Scientist: The surface this binder covers is a mostly helical face of an Hpt domain-containing protein from an unclassified Hydrogenophaga.

The target sequence is: MNPTTLRPSSAEADTWPELPDIDTAAARQCCGDSLELFKRLLGLLQKNYGGWSEQWLLATSTGHASDKAALCASLHKLRGSAGLMGAYRLALVAGQVEQSLKEDQEQPQAAVQRVGDVLHSLLVQIGAWQASVQASGG

The starting minibinder, 74 residues long, is: SEESIDPEELKKIAEELKEFLKKHPDFEFFFEEYLKFLREESKENPSSPSEYVRKLARLLKAMKKYAEKYEESN

Predicted complex (target, then binder):
């Protein structure tokens, strides 16, 4: 805490991104109003899931049953990560797809494509925002 | 001041985080990044230990709240 040399007041000077697929209020609460932490968690999401769709499309192309169990585990992890970040559409779709796979109601590659489309949209949104911040000198 | 850290409170929060992460390993890498951020913030802008503990408690509360939604939907 720095009461004597506070930077210009309040987070109003720092604009949180408007990402269609992130509930900013939830993300802000999780990050304790730290935009810097939010940026780091977005970067972590990109790092850990940027290649997720490609990885699983390749992995499921063989049709092995063990790939389905591993995919379900990955979807469970993605659902938790997305939900904590306020990415509720991605979390919802990941959970629905996980359940559909467990019930044999959806083919693994179709499942990966469905989740992957939502994930890709979010990753594009994050990348576009990061690029706009860099371009504005921010 | 009110910013001093209570060692017993820190120990209790650390134990709760450990138990939570055992039940919900999917949050582990977010927790690790959150800790990195807090350590780096402390180096550049030394905050009170109480502020550090409060941020950890806030994170734990958020993770527990979301995890309860998982359990209810299961």
């Amino acid at each position: 805490m720095n009461p004597t040399t506070l930077r210009p007041s309040s987070a109003e000077a720092d604009t949180w991104p408007e990402l269609p697929d992130i509930d900013t209020a939830a993300a802000r609460q999780c990050c304790g109003d730290s935009l810097e932490l939010f940026k780091r968690l977005l970067g972590l999401l990109q790092k850990n899931y940027g290649g997720w769709s490609e990885q699983w499309l390749l992995a499921t192309s063989t049709g092995h049953a063990s790939d389905k169990a591993a995919l379900c585990a990955s979807l469970h992890k993605l659902r938790g990560s997305a939900g904590l970040m306020g990415a509720y559409r991605l979390a919802l779709v990941a959970g629905q797809v996980e359940q559909s796979l467990k019930e044999d109601q959806e083919q693994p590659q179709a499942a990966v494509q469905r989740v992957g489309d939502v994930l890709h949209s979010l990753l594009v949104q994050i990348g576009a925002w990061q690029a706009s911040v860099q371009a504005s000198g921010g | 001041s009110e910013e001093s850290i209570d060692p017993e409170e820190l120990k209790k929060i650390a134990e709760e985080l450990k138990e939570f992460l055992k039940k919900h390993p999917d949050f582990e890498f977010f927790f690790e990044e959150y800790l990195k951020f807090l350590r780096e913030e402390s180096k550049e802008n030394p905050s009170s230990p109480s502020e550090y503990v409060r941020k950890l408690a806030r994170l734990l509360k958020a993770m527990k709240k979301y995890a309860e939604k998982y359990e209810e939907s299961n």

Colleague: Every structure and binding effect here is computed, not measured. Each trial makes substitutions in the baseline, the best binder so far. The starting design has no reliable predicted position on the target.

Scientist: Do Phe30 to Tyr and Glu40 to Gly, in the binder's second helix, raise, lower or preserve binding?

Colleague: They lower predicted binding. Neither design docks convincingly, so contacts cannot say why.

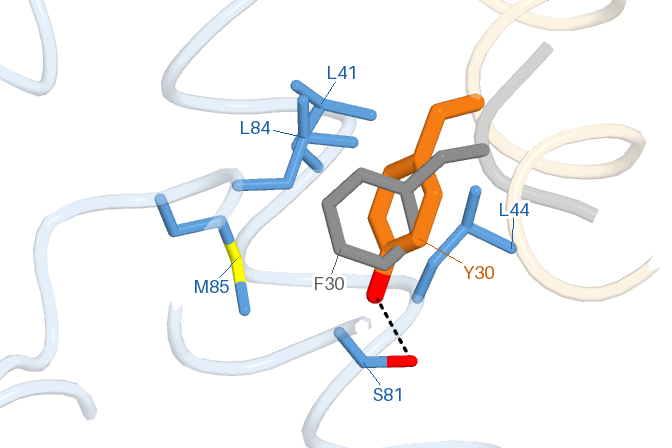
Phe30 to Tyr near target Leu41, Ser81 and Leu84, with the old side chain gray, the new one orange and target residues blue. The close-ups each come from a single predicted structure, whose polar contacts are dashed; only those that persist from model to model count as bonds in the text.

Scientist: Would Leu59 to Phe and Ala62 to Tyr, in the third helix, be a step backward?

Colleague: No, a predicted step forward, and the new baseline. The binder now settles into place. Tyr62 lies against target Gln29, Cys30 and Leu84 and hydrogen-bonds to Leu84's backbone, while Phe59 grazes Cys30. Tyrosine offers reach and a hydroxyl that alanine lacks, though either substitution could contribute.

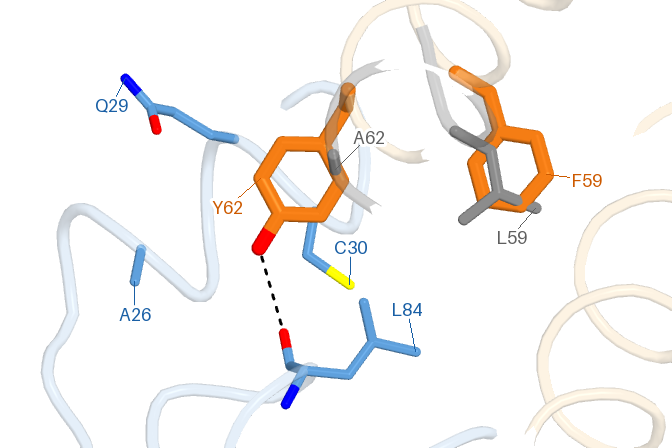
Ala62 to Tyr and Leu59 to Phe beside target Gln29, Cys30 and Leu84.

Scientist: Do Phe29 to His and Glu33 to Arg give better affinity than the baseline?

Colleague: No, far poorer predicted affinity, with no dependable placement. In the baseline, Phe29 touches target Leu44, and Glu33 contacts target Leu41 and Leu44 while forming a salt bridge with Arg40. An arginine there might repel that positive partner.

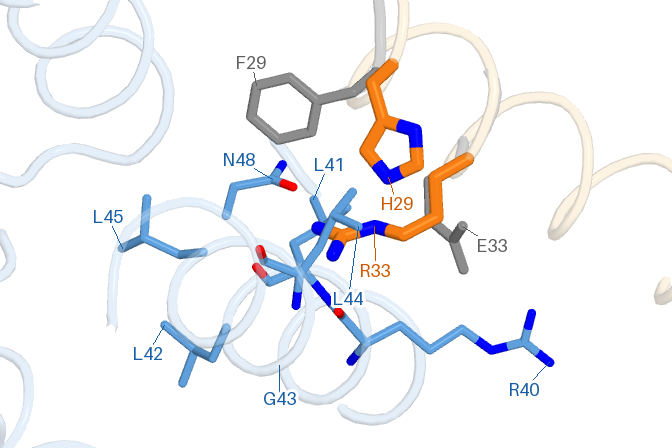
Glu33 to Arg and Phe29 to His, overlaid on the earlier pose near target Arg40, Leu41 and Leu44.

Scientist: Do Phe27 to Tyr and Glu40 to Ala hurt binding?

Colleague: Yes, they are predicted to hurt, and the docking becomes uncertain. Phe27 rests on target Gly80 and Leu84, where an added hydroxyl may fit badly. Alanine also cannot keep Glu40's salt bridge to target Arg40.

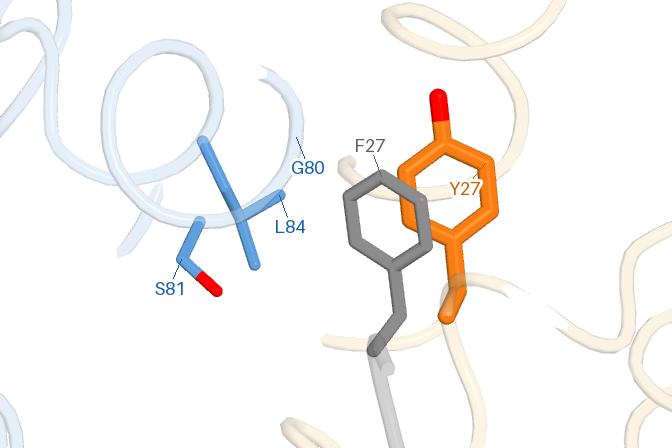
Phe27 to Tyr beside target Gly80, Ser81 and Leu84.

Scientist: Which way do Phe29 to Met and Tyr34 to His move binding?

Colleague: They raise it in the prediction, and both carry forward. Met29 keeps the contact with target Leu44 and adds Asn48, perhaps because a flexible chain follows the surface better than a ring. His34 retains target Leu37 but gives up tyrosine's contact with Cys31.

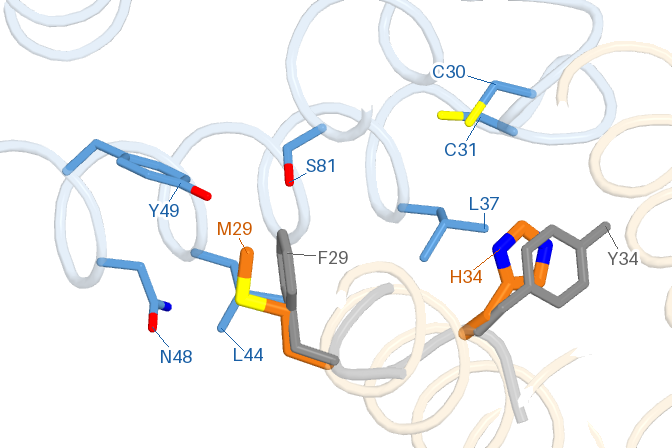
Phe29 to Met and Tyr34 to His near target Cys31, Leu37, Leu44 and Asn48.

Scientist: Would Phe27 to Tyr with Phe37 to Ala set the binder back?

Colleague: Yes, modelled binding worsens sharply, leaving no trustworthy pose. Phe37 spreads across target Ser34, Glu36, Leu37 and Arg40, an area alanine cannot cover. Tyr27 may share the blame.

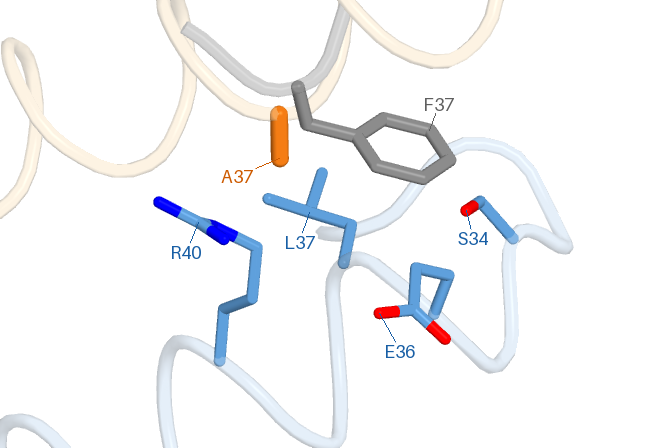
Phe37 to Ala beside target Ser34, Glu36, Leu37 and Arg40.

Scientist: Do Phe37 to Asn and Tyr66 to Leu improve affinity?

Colleague: No, expected affinity is much poorer, and the placement is unresolved. Small, polar asparagine probably cannot replace Phe37's broad face. Tyr66 lies on target Gly80, Gly83 and Leu84 and hydrogen-bonds to Arg79's backbone, a bond leucine's side chain cannot make.

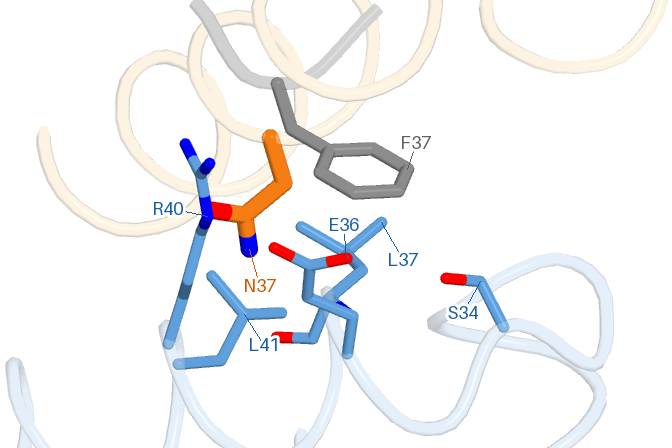
Phe37 to Asn, overlaid on the earlier pose near target Ser34, Glu36, Leu37 and Arg40.

Scientist: Does binding suffer with Glu40 to Trp and Tyr62 to Asn?

Colleague: Yes, badly, according to the prediction, and the binder has no clear seat. Tryptophan removes the charge paired with target Arg40. Asparagine is probably too short to reproduce Tyr62's contacts with target Gln29, Cys30 and Leu84.

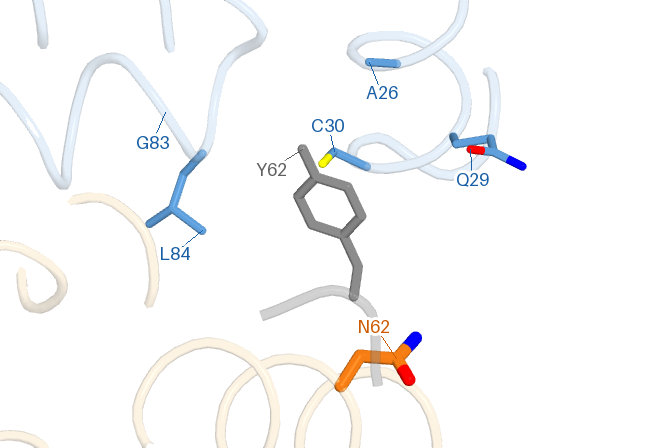
Tyr62 to Asn near target Gln29, Cys30 and Leu84.

Scientist: At those same positions, do Glu40 to Gln and Tyr62 to Leu raise, lower or preserve binding?

Colleague: They lower predicted binding. Neutral Gln40 trades the salt bridge for a hydrogen bond to target Arg40. Leu62 keeps target Gln29 and Cys30 but loses Leu84, backbone bond included. Binder Met63 now reaches Leu84, and Tyr66 touches and hydrogen-bonds to target Tyr88, apparently without compensating.

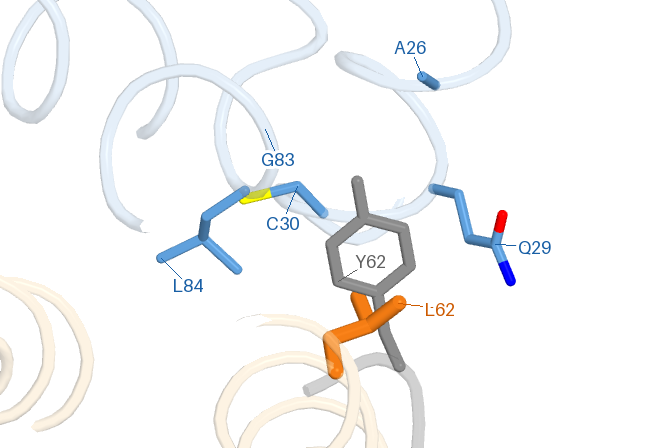
Tyr62 to Leu near target Gln29, Cys30 and Leu84.

Scientist: Would Phe30 to Ile and Tyr66 to Phe be a step backward?

Colleague: Yes, computed binding worsens. Phe30 sits among target Leu41, Leu45, Ser81, Leu84 and Met85, a largely hydrophobic patch, and Ile30 loses Leu45 and Met85. Phe66, lacking the hydroxyl, drops the backbone bond to target Arg79 and touches only Leu84. Either loss could matter.

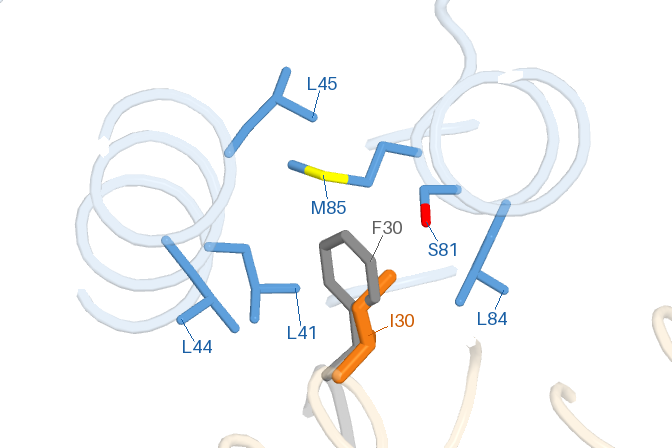
Phe30 to Ile among target Leu41, Leu45, Ser81, Leu84 and Met85.

Scientist: Do Phe37 to Leu and Glu40 to Asn beat the baseline's affinity?

Colleague: No, predicted affinity is far poorer, with no credible docking. Leucine is hydrophobic but lacks Phe37's flat ring, and asparagine lacks Glu40's charge. Both original residues engage target Arg40, so that area may be weakened twice over.

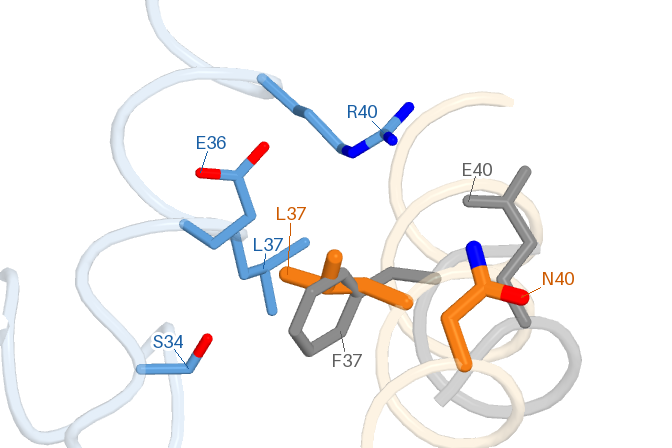
Phe37 to Leu and Glu40 to Asn near target Glu36, Leu37 and Arg40.

Scientist: Do Phe30 to Tyr and Asn74 to Thr hurt binding?

Colleague: No, modelled binding is essentially unchanged, so the baseline stays. Tyr30 keeps target Leu41, Ser81 and Leu84, exchanging Leu45 and Met85 for Leu44. At the binder's tail, Asn74's hydrogen bond to target Arg79 gives way to glancing contacts with His76 and Arg79. Both changes seem tolerated, unless their effects cancel.

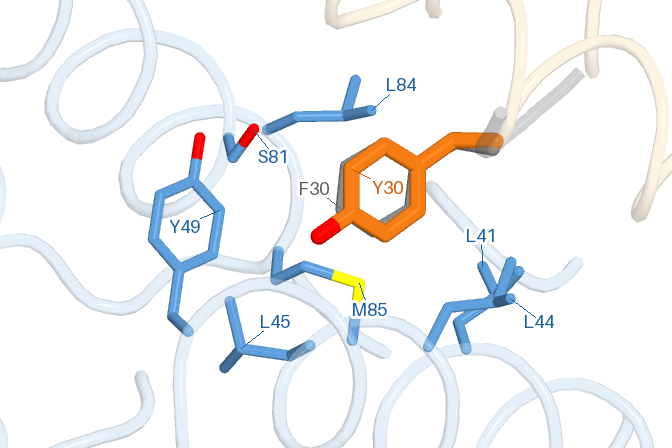
Phe30 to Tyr among target Leu41, Leu44, Ser81 and Leu84.

Scientist: What do Phe27 to Leu and Tyr62 to Val do to binding?

Colleague: They lower it in the prediction. Leu27 still meets target Gly80 and Leu84, but Val62 makes no lasting contact, even as binder Met63 picks up Leu84. Losing tyrosine's reach and hydrogen bond seems the likelier cause.

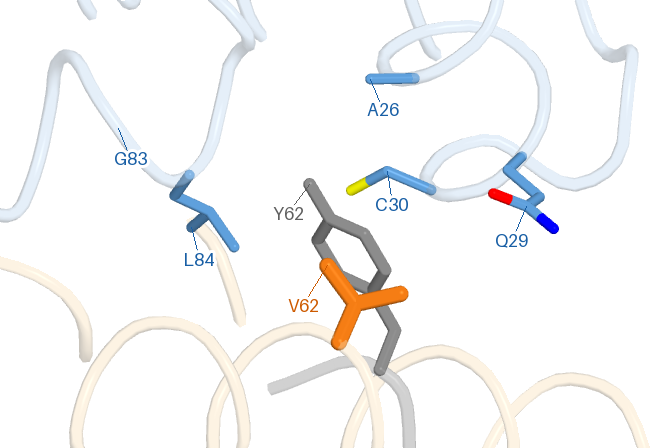
Tyr62 to Val near target Gln29, Cys30 and Leu84.

Scientist: Would Phe30 to Ile with Arg54 to His be a step backward?

Colleague: No, a large predicted step forward, and the new baseline. Ile30 gives up target Leu45 but keeps Leu41, Ser81, Leu84 and Met85, and binder Met63 gains Leu84. Position 54, in the third helix, has no persistent target contact either way. The contacts do not explain so large a gain. Since Ile30 also appeared in a losing pair, it cannot take the credit alone.

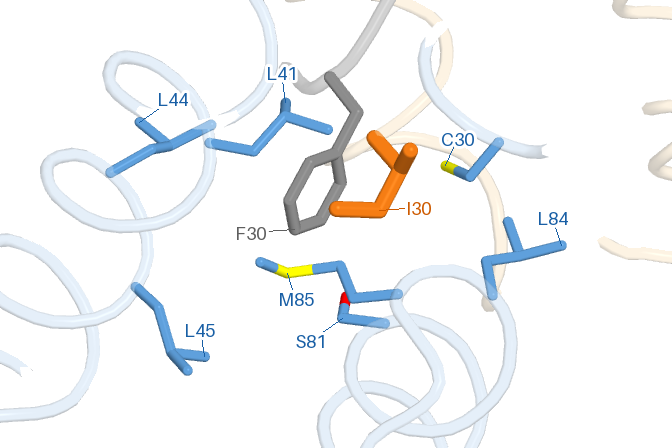
Phe30 to Ile among target Leu41, Ser81, Leu84 and Met85.

Scientist: Do Phe27 to Trp and Tyr70 to Phe give better affinity?

Colleague: No, much poorer computed affinity, despite new contacts. Trp27 keeps target Gly80 and Leu84 and hydrogen-bonds to Gly80's backbone. Phe70 adds target His76 and Gly80 to tyrosine's contact with Arg79. However, binder Asp26 loses His76 and Gly80, so the altered rings may be crowding it out.

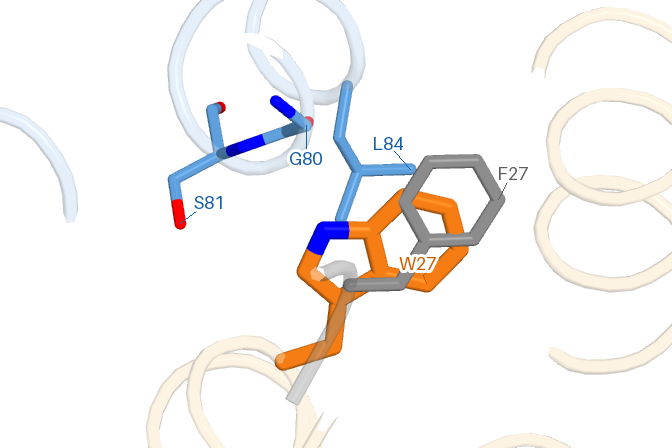
Phe27 to Trp beside target Gly80, Ser81 and Leu84.

Scientist: Do Asp26 to His and Glu40 to Asp hurt binding?

Colleague: No, they are predicted to help, and both enter the baseline. His26 stays against target His76 and Gly80 but lacks Asp26's salt bridge to Arg79. Binder Glu71 now pairs with that arginine, while Tyr70 leaves it. The shorter Asp40 still bridges to target Arg40. Both arginines thus keep acidic partners, though that alone does not explain the gain.

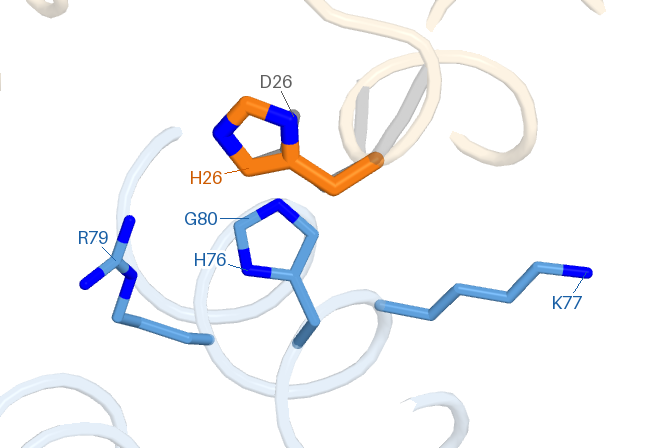
Asp26 to His near target His76, Arg79 and Gly80.

Scientist: Do Arg58 to Ser and Tyr62 to Val raise, lower or preserve binding?

Colleague: They lower predicted binding greatly. Ser58 loses arginine's faint contact with target Gly32. Val62 touches only target Gln29, giving up Cys30, Leu84 and the backbone bond, probably the costlier change. Binder Tyr70 also returns to target Arg79 as Glu71's salt bridge disappears.

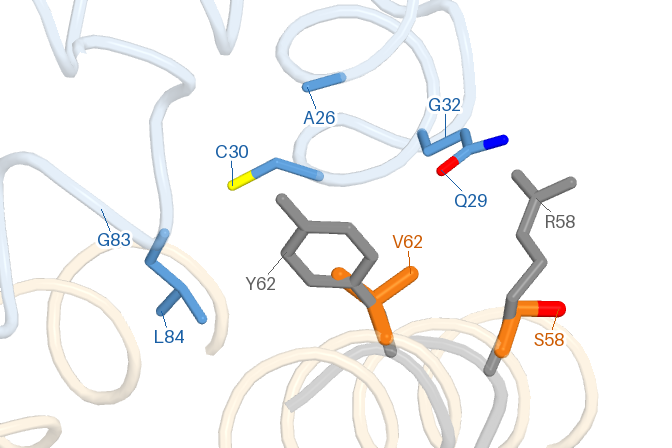
Tyr62 to Val and Arg58 to Ser near target Gln29, Cys30, Gly32 and Leu84.

Scientist: Which design is best overall?

Colleague: The one combining Asp26 to His, Phe29 to Met, Phe30 to Ile, Tyr34 to His, Glu40 to Asp, Arg54 to His, Leu59 to Phe and Ala62 to Tyr. It is predicted to bind far better than the start, with a confidently modelled interface.

Its sequence is: SEESIDPEELKKIAEELKEFLKKHPHFEMIFEEHLKFLRDESKENPSSPSEYVHKLARFLKYMKKYAEKYEESN

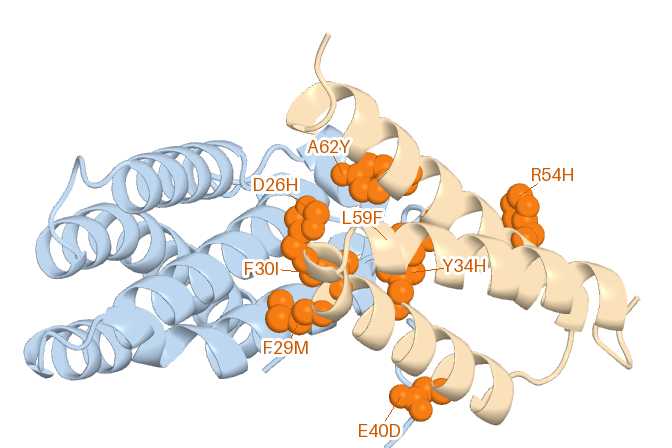
The final complex, with the target pale blue, the binder pale orange and side chains that differ from the start as orange spheres.

Scientist: So what does this target want from a binder?

Colleague: The predictions favor hydrophobic cover around target Leu84, supplied by binder Phe27, Ile30, Tyr62, Met63 and Tyr66, with Met29 along target Leu44, Asn48 and Tyr49. They favor tyrosine at binder position 62, where it also bonds to the target backbone, and a broad ring at 37, over target Leu37 and Arg40. Acidic side chains suit the target's arginines: binder Glu33 and Asp40 for Arg40, and Glu71 for Arg79.

Substitutions always came in pairs, so individual effects remain inferences. Still, the predictions argue against shrinking binder residues 37 or 62, enlarging 27, replacing Tyr66, making 33 positive or removing the negative charge at 40.